# Nanobody mutations against ribosomal protein bS6

The target was bS6 from Rickettsia peacockii, a protein of the small ribosomal subunit. The nanobody (VHH) site spanned a helix rich in charged residues, the neighboring strands and a segment toward the C-terminus.

Target sequence: MSFYESVFIIRQDVSLNDIDKIVDDFAKIIKDNNGTIIKKEYWGLRTLAYKIGNNKKGHYYFLGLDITGNVKEELERKMKLNENIIRFLTIQADSISSEPSPILKNQSTENAPVIDVTINN

Starting nanobody: EVQLVESGGGLVKPGGSLRLSCAASGFPIITYDMAWFRQAPGKEREFVSKIYVTGRTEYADSVKGRFTISRDNAKNSLYLQMNSLRAEDTAVYYCARYEPDGGDDDLIWGQGTLVTVSS

Here is the predicted structure of the unmutated complex.
Amino acid sequence: MSFYESVFIIRQDVSLNDIDKIVDDFAKIIKDNNGTIIKKEYWGLRTLAYKIGNNKKGHYYFLGLDITGNVKEELERKMKLNENIIRFLTIQADSISSEPSPILKNQSTENAPVIDVTINN
Amino acid sequence: EVQLVESGGGLVKPGGSLRLSCAASGFPIITYDMAWFRQAPGKEREFVSKIYVTGRTEYADSVKGRFTISRDNAKNSLYLQMNSLRAEDTAVYYCARYEPDGGDDDLIWGQGTLVTVSS
Repeated sequence: MSFYESVFIIRQDVSLNDIDKIVDDFAKIIKDNNGTIIKKEYWGLRTLAYKIGNNKKGHYYFLGLDITGNVKEELERKMKLNENIIRFLTIQADSISSEPSPILKNQSTENAPVIDVTINN
Repeated sequence: EVQLVESGGGLVKPGGSLRLSCAASGFPIITYDMAWFRQAPGKEREFVSKIYVTGRTEYADSVKGRFTISRDNAKNSLYLQMNSLRAEDTAVYYCARYEPDGGDDDLIWGQGTLVTVSS
């Protein structure tokens, strides 16, 4: 078991209901493999550093995880196959903070700095 | 320590309004799905409303159009605005927190606040 931080970007035209379904599917994979979601955060609809296909914006979602490397690989495989996920990045961390990420404070998603989630699609 | 403290309950006439508050401590509500449940005397606890991490809301059919769930992340508080109250809304109302990967059976509860709707 190791700590991971995972950020994925969902197409701007996906509903909040469908975003919740995507997260529920990942949660099921994690729970079925004895992993734990420590924190989940919705960072809002935000402007991308550059267009991805026809998307100028994306829904940013964060998961703080306590999982095995095998579960990490399976989650990334599912993210890669999901048509609604346009980018993702998962990194190993020493710990997962219980505090809200700074990005959740007083930022307008329309005026927020673009978050560059480089390279995994 | 994780705590949920409900307030705002009381006696109200049919057709009236109340606003319930739930002060959360020990965790930030913005990172959890949160809900209101209620329990009438002699009945099982029932779902009222849920607000998701994304801000999406759900309501039981019996309260749709009359009740509104909301949150104030700066005050770390959850609210339930109850309008057009009816006698059948009489219950103890509970604030609840879902675990991030838990199902409907894995909630943390507050102590409850009594709402009585009576002539």

Numbering is sequential along each chain and follows no antibody scheme. All structures and outcomes described here came from computational predictions of the interface, not from measurements.

In the starting model, the binder's CDR1 lay against target K39, E41, P100 and L104 and formed a salt bridge with K40. CDR2 met target L16, N17, D20 and Y42, while CDR3 reached the strand around target I37. Each mutant was built on and compared with the baseline, the best design up to that point.

## T54W

T54W in CDR2 was predicted to impair binding severely. The threonine had hydrogen-bonded to target D20 and packed against target Y42, between helix and strand. With tryptophan, the nanobody could not be placed reliably, so there were no new contacts to interpret. The indole was probably too large for this space, and it lacked the threonine's hydroxyl. The starting design remained the baseline.

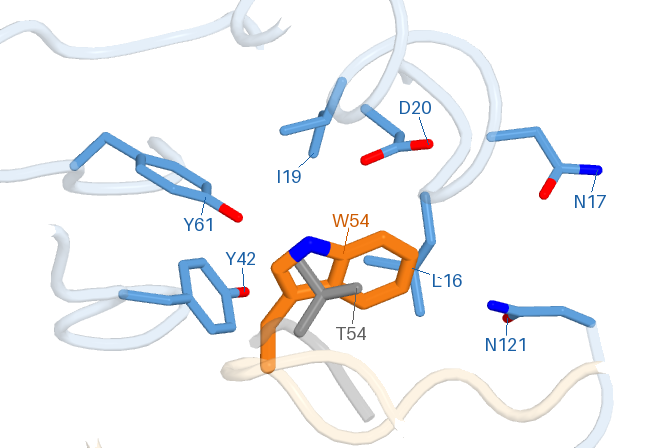
T54W, with the old side chain in gray, the new one in orange and target residues, including D20, Y42 and Y61, in blue. Only one of the repeated predictions is pictured each time, with dashes for its possible hydrogen bonds; the text follows the consensus of the predictions, so the two can differ.

## D101N

The CDR3 mutant D101N was expected to be a stronger binder and became the baseline. Aspartate had rested on target I37 and hydrogen-bonded to its backbone. Asparagine bonded instead to the backbone of target G35 and packed against T36 and I37. Next door, binder P100 exchanged its backbone hydrogen bond to target K40 for a packing contact. A neutral amide can donate as well as accept hydrogen bonds, which may suit this stretch of backbone better than a carboxylate.

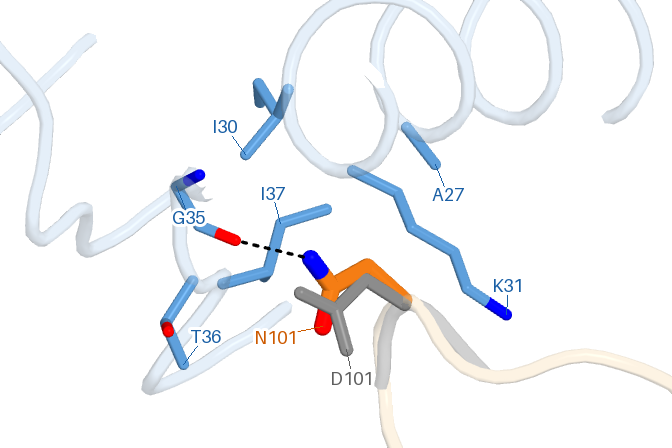
D101N beside target G35, T36 and I37.

## T31E

In CDR1, T31E was predicted to be deleterious and was dropped. Like threonine, glutamate lay against target K39 and E41, but it brought a negative charge close to that of E41. The nanobody shifted, losing contacts such as binder I30 with target P100, while its framework picked up the target's C-terminal tail. Charge repulsion was a plausible cause.

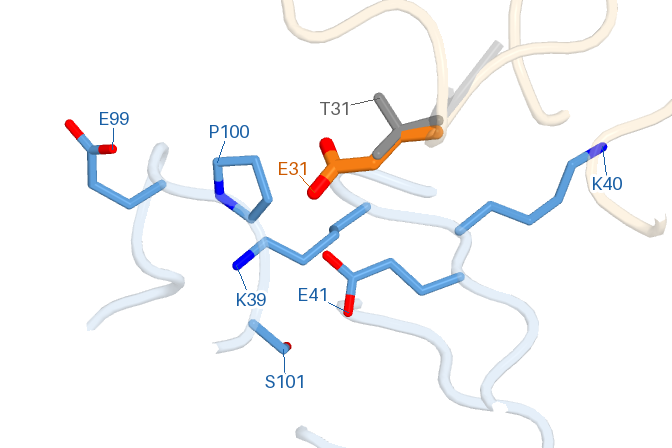
T31E with target K39, K40, E41 and P100.

## D33E

The CDR1 mutation D33E was predicted to be neutral, leaving the baseline unchanged. Both acids formed a salt bridge with target K40, suggesting that the flexible lysine could accommodate either length. Binder I30 lost target L104 and binder T54 lost target Y61, while framework contacts appeared with target V114 and V117, to little net effect.

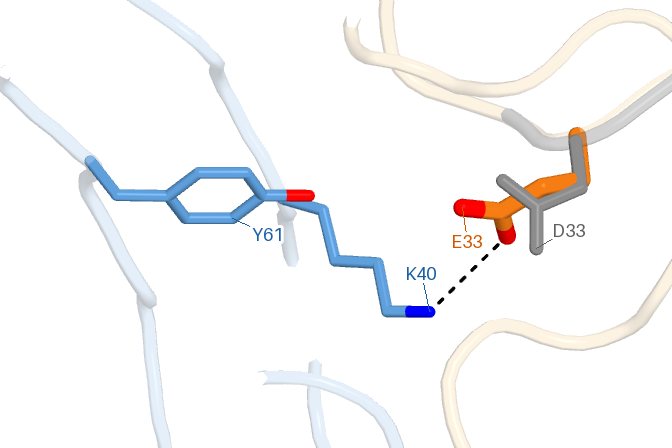
D33E near target K40 and Y61.

## N101V

With N101V in CDR3, the nanobody was expected to be a weaker binder. Valine preserved the packing against target T36 and I37, but its side chain could not hydrogen-bond to the G35 backbone. Binder I30, T31 and P100 also lost some packing. Nonpolar contact alone seemed insufficient here, and asparagine was retained.

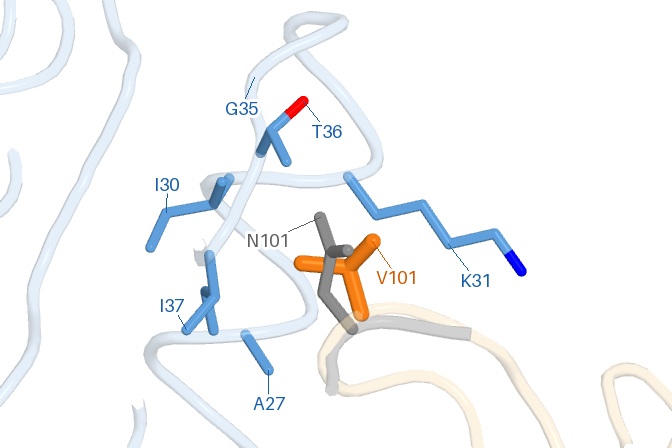
N101V alongside target G35, T36 and I37.

## R56G/G103W

Together, R56G in CDR2 and G103W in CDR3 were predicted to improve binding, and both joined D101N in the baseline. Arginine had packed along the target helix, with a hydrogen bond to N17 and a salt bridge to D20, whereas glycine hardly reached it. At binder position 103, glycine had only grazed target K31, and tryptophan now lay against K28 and K31. Binder V53 also traded target E41 and Y42 for Y61.

An indole can pack against the hydrocarbon portions of lysines, and removing arginine may have let CDR2 settle differently. Neither mutation was made alone, so the gain belonged to the pair.

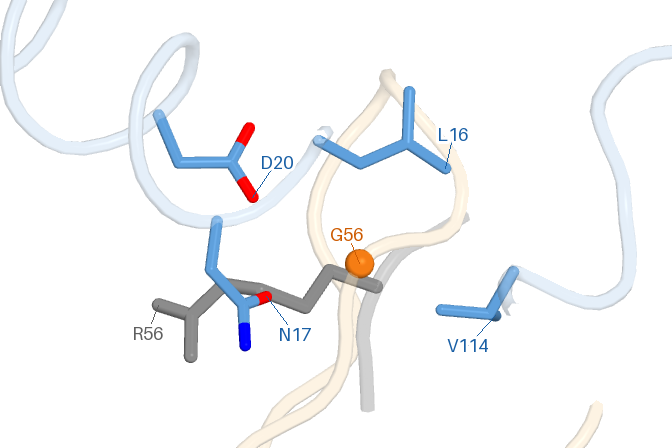
R56G with target L16, N17 and D20.

## P28T/N101D

Combining P28T in CDR1 with the CDR3 reversion N101D was predicted to impair binding, and neither was kept. Threonine touched target P100 as proline had. Aspartate gave up the hydrogen bond to the target G35 backbone for one to I37 and no longer contacted A27. The result agreed with the earlier preference for asparagine, although losing proline's rigidity may also have contributed.

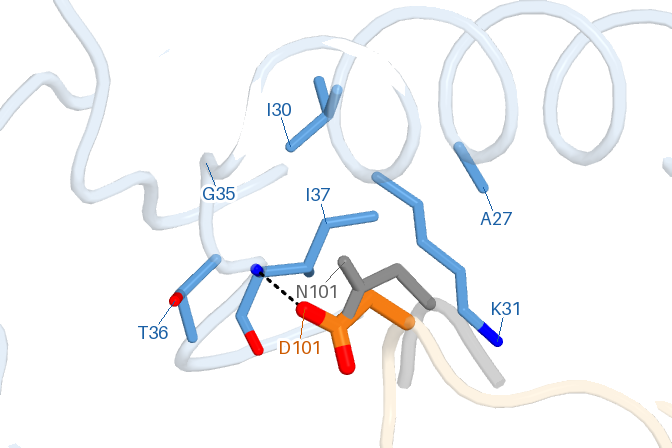
N101D among target A27, G35, T36 and I37.

## W103N

W103N in CDR3 was expected to leave binding about the same, and tryptophan stayed in the baseline. Asparagine lost the packing against target K28 and only brushed K31. Meanwhile, binder V53 returned from target Y61 to E41 and Y42, and binder P100 gained packing against target K40. The indole thus appeared dispensable. This hinted that R56G mattered in the earlier pair, though the regained contacts could have masked a loss.

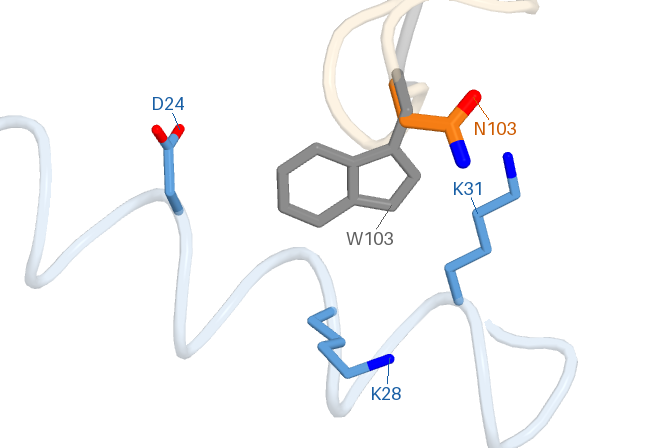
W103N near target D24, K28 and K31.

## T54L/N101Y

The double mutant T54L/N101Y, spanning CDR2 and CDR3, was expected to be a far weaker binder and was discarded. In the baseline, binder T54 hydrogen-bonded to target D20 amid L16, Y42 and Y61, and binder N101 bonded to the target G35 backbone. The mutant yielded no trustworthy binding geometry. Crowding at position 54 would be consistent with T54W, but the bulky tyrosine could also have been responsible.

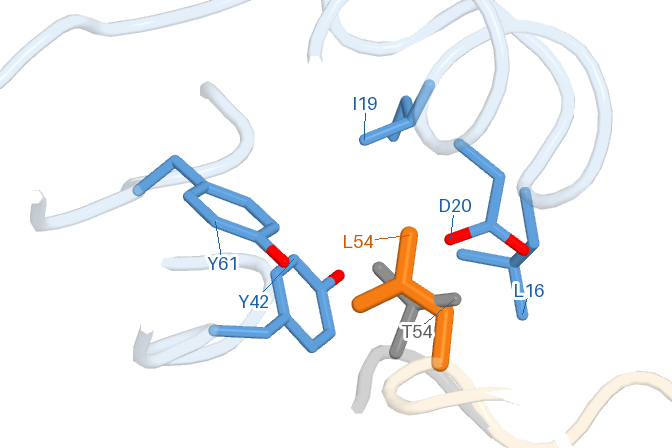
T54L amid target L16, D20, Y42 and Y61.

## P100M

P100M in the binder's CDR3 was predicted to be deleterious, so proline was kept. It had packed against target I37 and made a backbone hydrogen bond to K40. Methionine spread across target I37, K39 and K40 but lacked that bond, and CDR1 lost contacts with target E41 and P100. Proline's restricted backbone may have held the loop in a shape that broader packing could not replace.

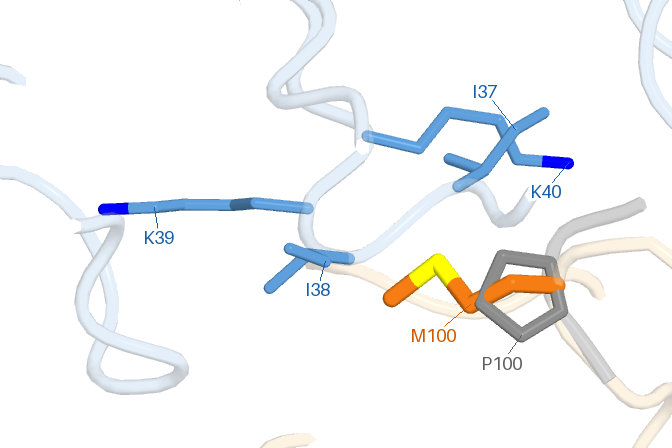
Binder P100M beside target I37, I38, K39 and K40.

## G56W

The CDR2 mutation G56W was predicted to be strongly deleterious, and glycine remained. Where glycine had made little contact, tryptophan packed against target L16 and N17 and hydrogen-bonded to N17. Elsewhere, binder V53 lost target Y61, and binder W103 lost target K28 and K31. Similar losses had been tolerated in W103N, so they did not explain the size of the effect. Bulk at position 56 may have disturbed the nanobody's seating, which would also fit the gain seen when arginine was removed.

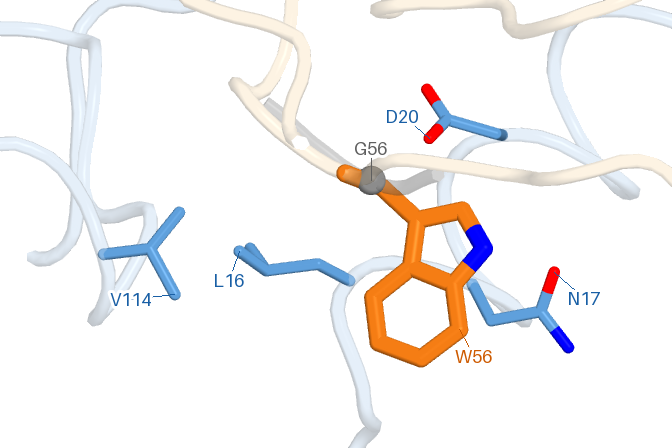
G56W next to target L16, N17 and D20.

## D106Y

D106Y in CDR3 was expected to give a weaker binder and was not carried forward. Aspartate had formed a salt bridge with target K31, whereas tyrosine found no consistent partner. The nanobody moved, separating binder I30 from target P100 and binder V53 from target K40, and new contacts with target N17, N111 and N120 did not compensate. The charge pair probably helped anchor CDR3 to the helix.

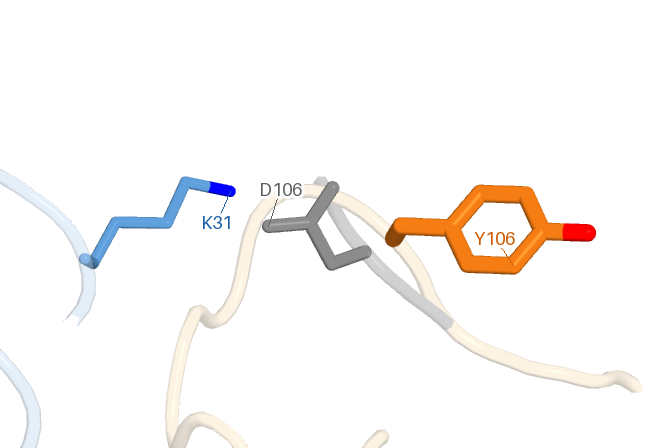
D106Y with target K31.

## I29F

I29F in CDR1 was predicted to be slightly beneficial and entered the baseline. Neither side chain made lasting contact with the target. New hydrogen bonds appeared in CDR2, however, from binder Y52 to target D24 and from the backbone of binder T57 to target N17. The small gain was presumably indirect, perhaps arising from altered packing within the nanobody.

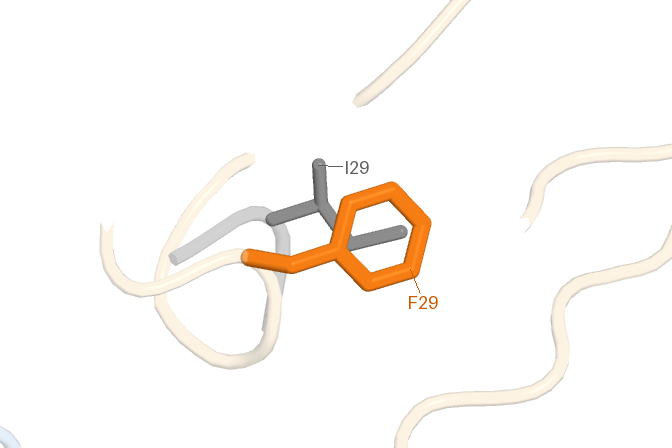
I29F, with no target residue close enough to be drawn.

## T54S

In CDR2, T54S was predicted to be neutral, and the baseline kept threonine. Serine preserved the hydrogen bond to target D20 and the contact with Y42, but no longer packed against L16 or Y61. The bond from binder T57 to target N17 also disappeared, while binder T31 gained target K39 and binder N101 gained target K31. Set beside the tryptophan and leucine mutants, this suggested that small size and a hydroxyl mattered more than threonine's methyl group.

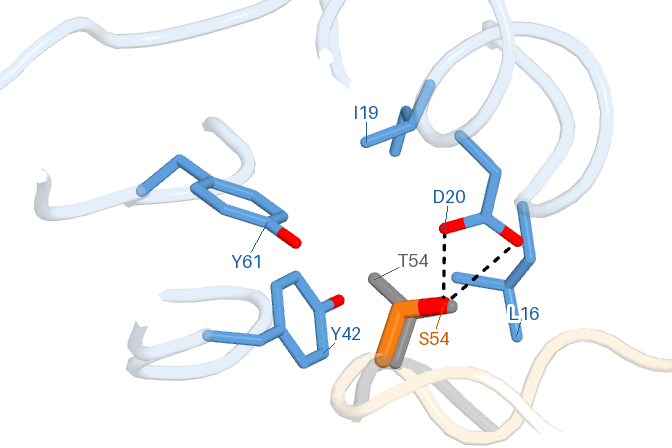
T54S with target L16, D20, Y42 and Y61.

## Final design: I29F/R56G/D101N/G103W

The best design carried I29F/R56G/D101N/G103W. It was expected to be a far stronger binder than the starting nanobody, and its interface was modelled with confidence.

Final sequence: EVQLVESGGGLVKPGGSLRLSCAASGFPFITYDMAWFRQAPGKEREFVSKIYVTGGTEYADSVKGRFTISRDNAKNSLYLQMNSLRAEDTAVYYCARYEPNGWDDDLIWGQGTLVTVSS

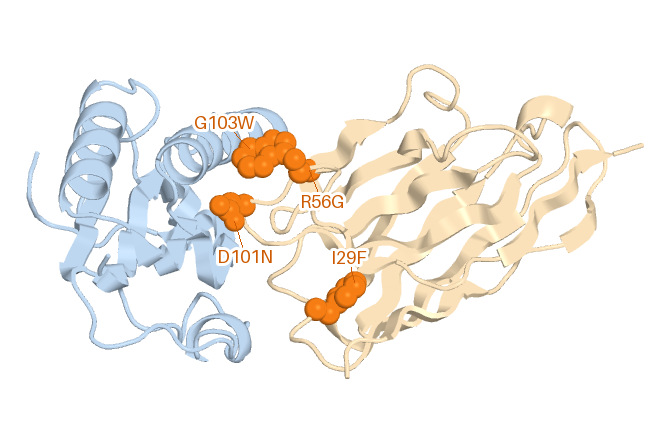
The final complex, with the target in pale blue, the binder in pale orange and the side chains that differ from the start as orange spheres.

## What the predictions favored

Along the target helix, the predictions favored a small hydroxyl residue at binder position 54, facing target D20, and aspartate at 106, facing target K31. Binder Y52 and the T57 backbone added hydrogen bonds. Glycine at 56 was favored in combination with tryptophan at 103, although asparagine served about as well at 103.

Along the strands, the preferred binder had either acid at 33 for target K40, proline at 100 and asparagine at 101 over target I37. That asparagine's bond to target G35 was not evident in the final model, so it may not fully explain the preference. Binder P28, I30 and T31 covered target P100, with phenylalanine at 29 offering slight, apparently indirect help.

The changes to avoid were bulk at binder positions 54 and 56, an acid at 31 beside target E41, aspartate or valine at 101, and loss of binder P100 or the D106 salt bridge. Larger side chains that merely touched more of the target did not reliably improve predicted binding.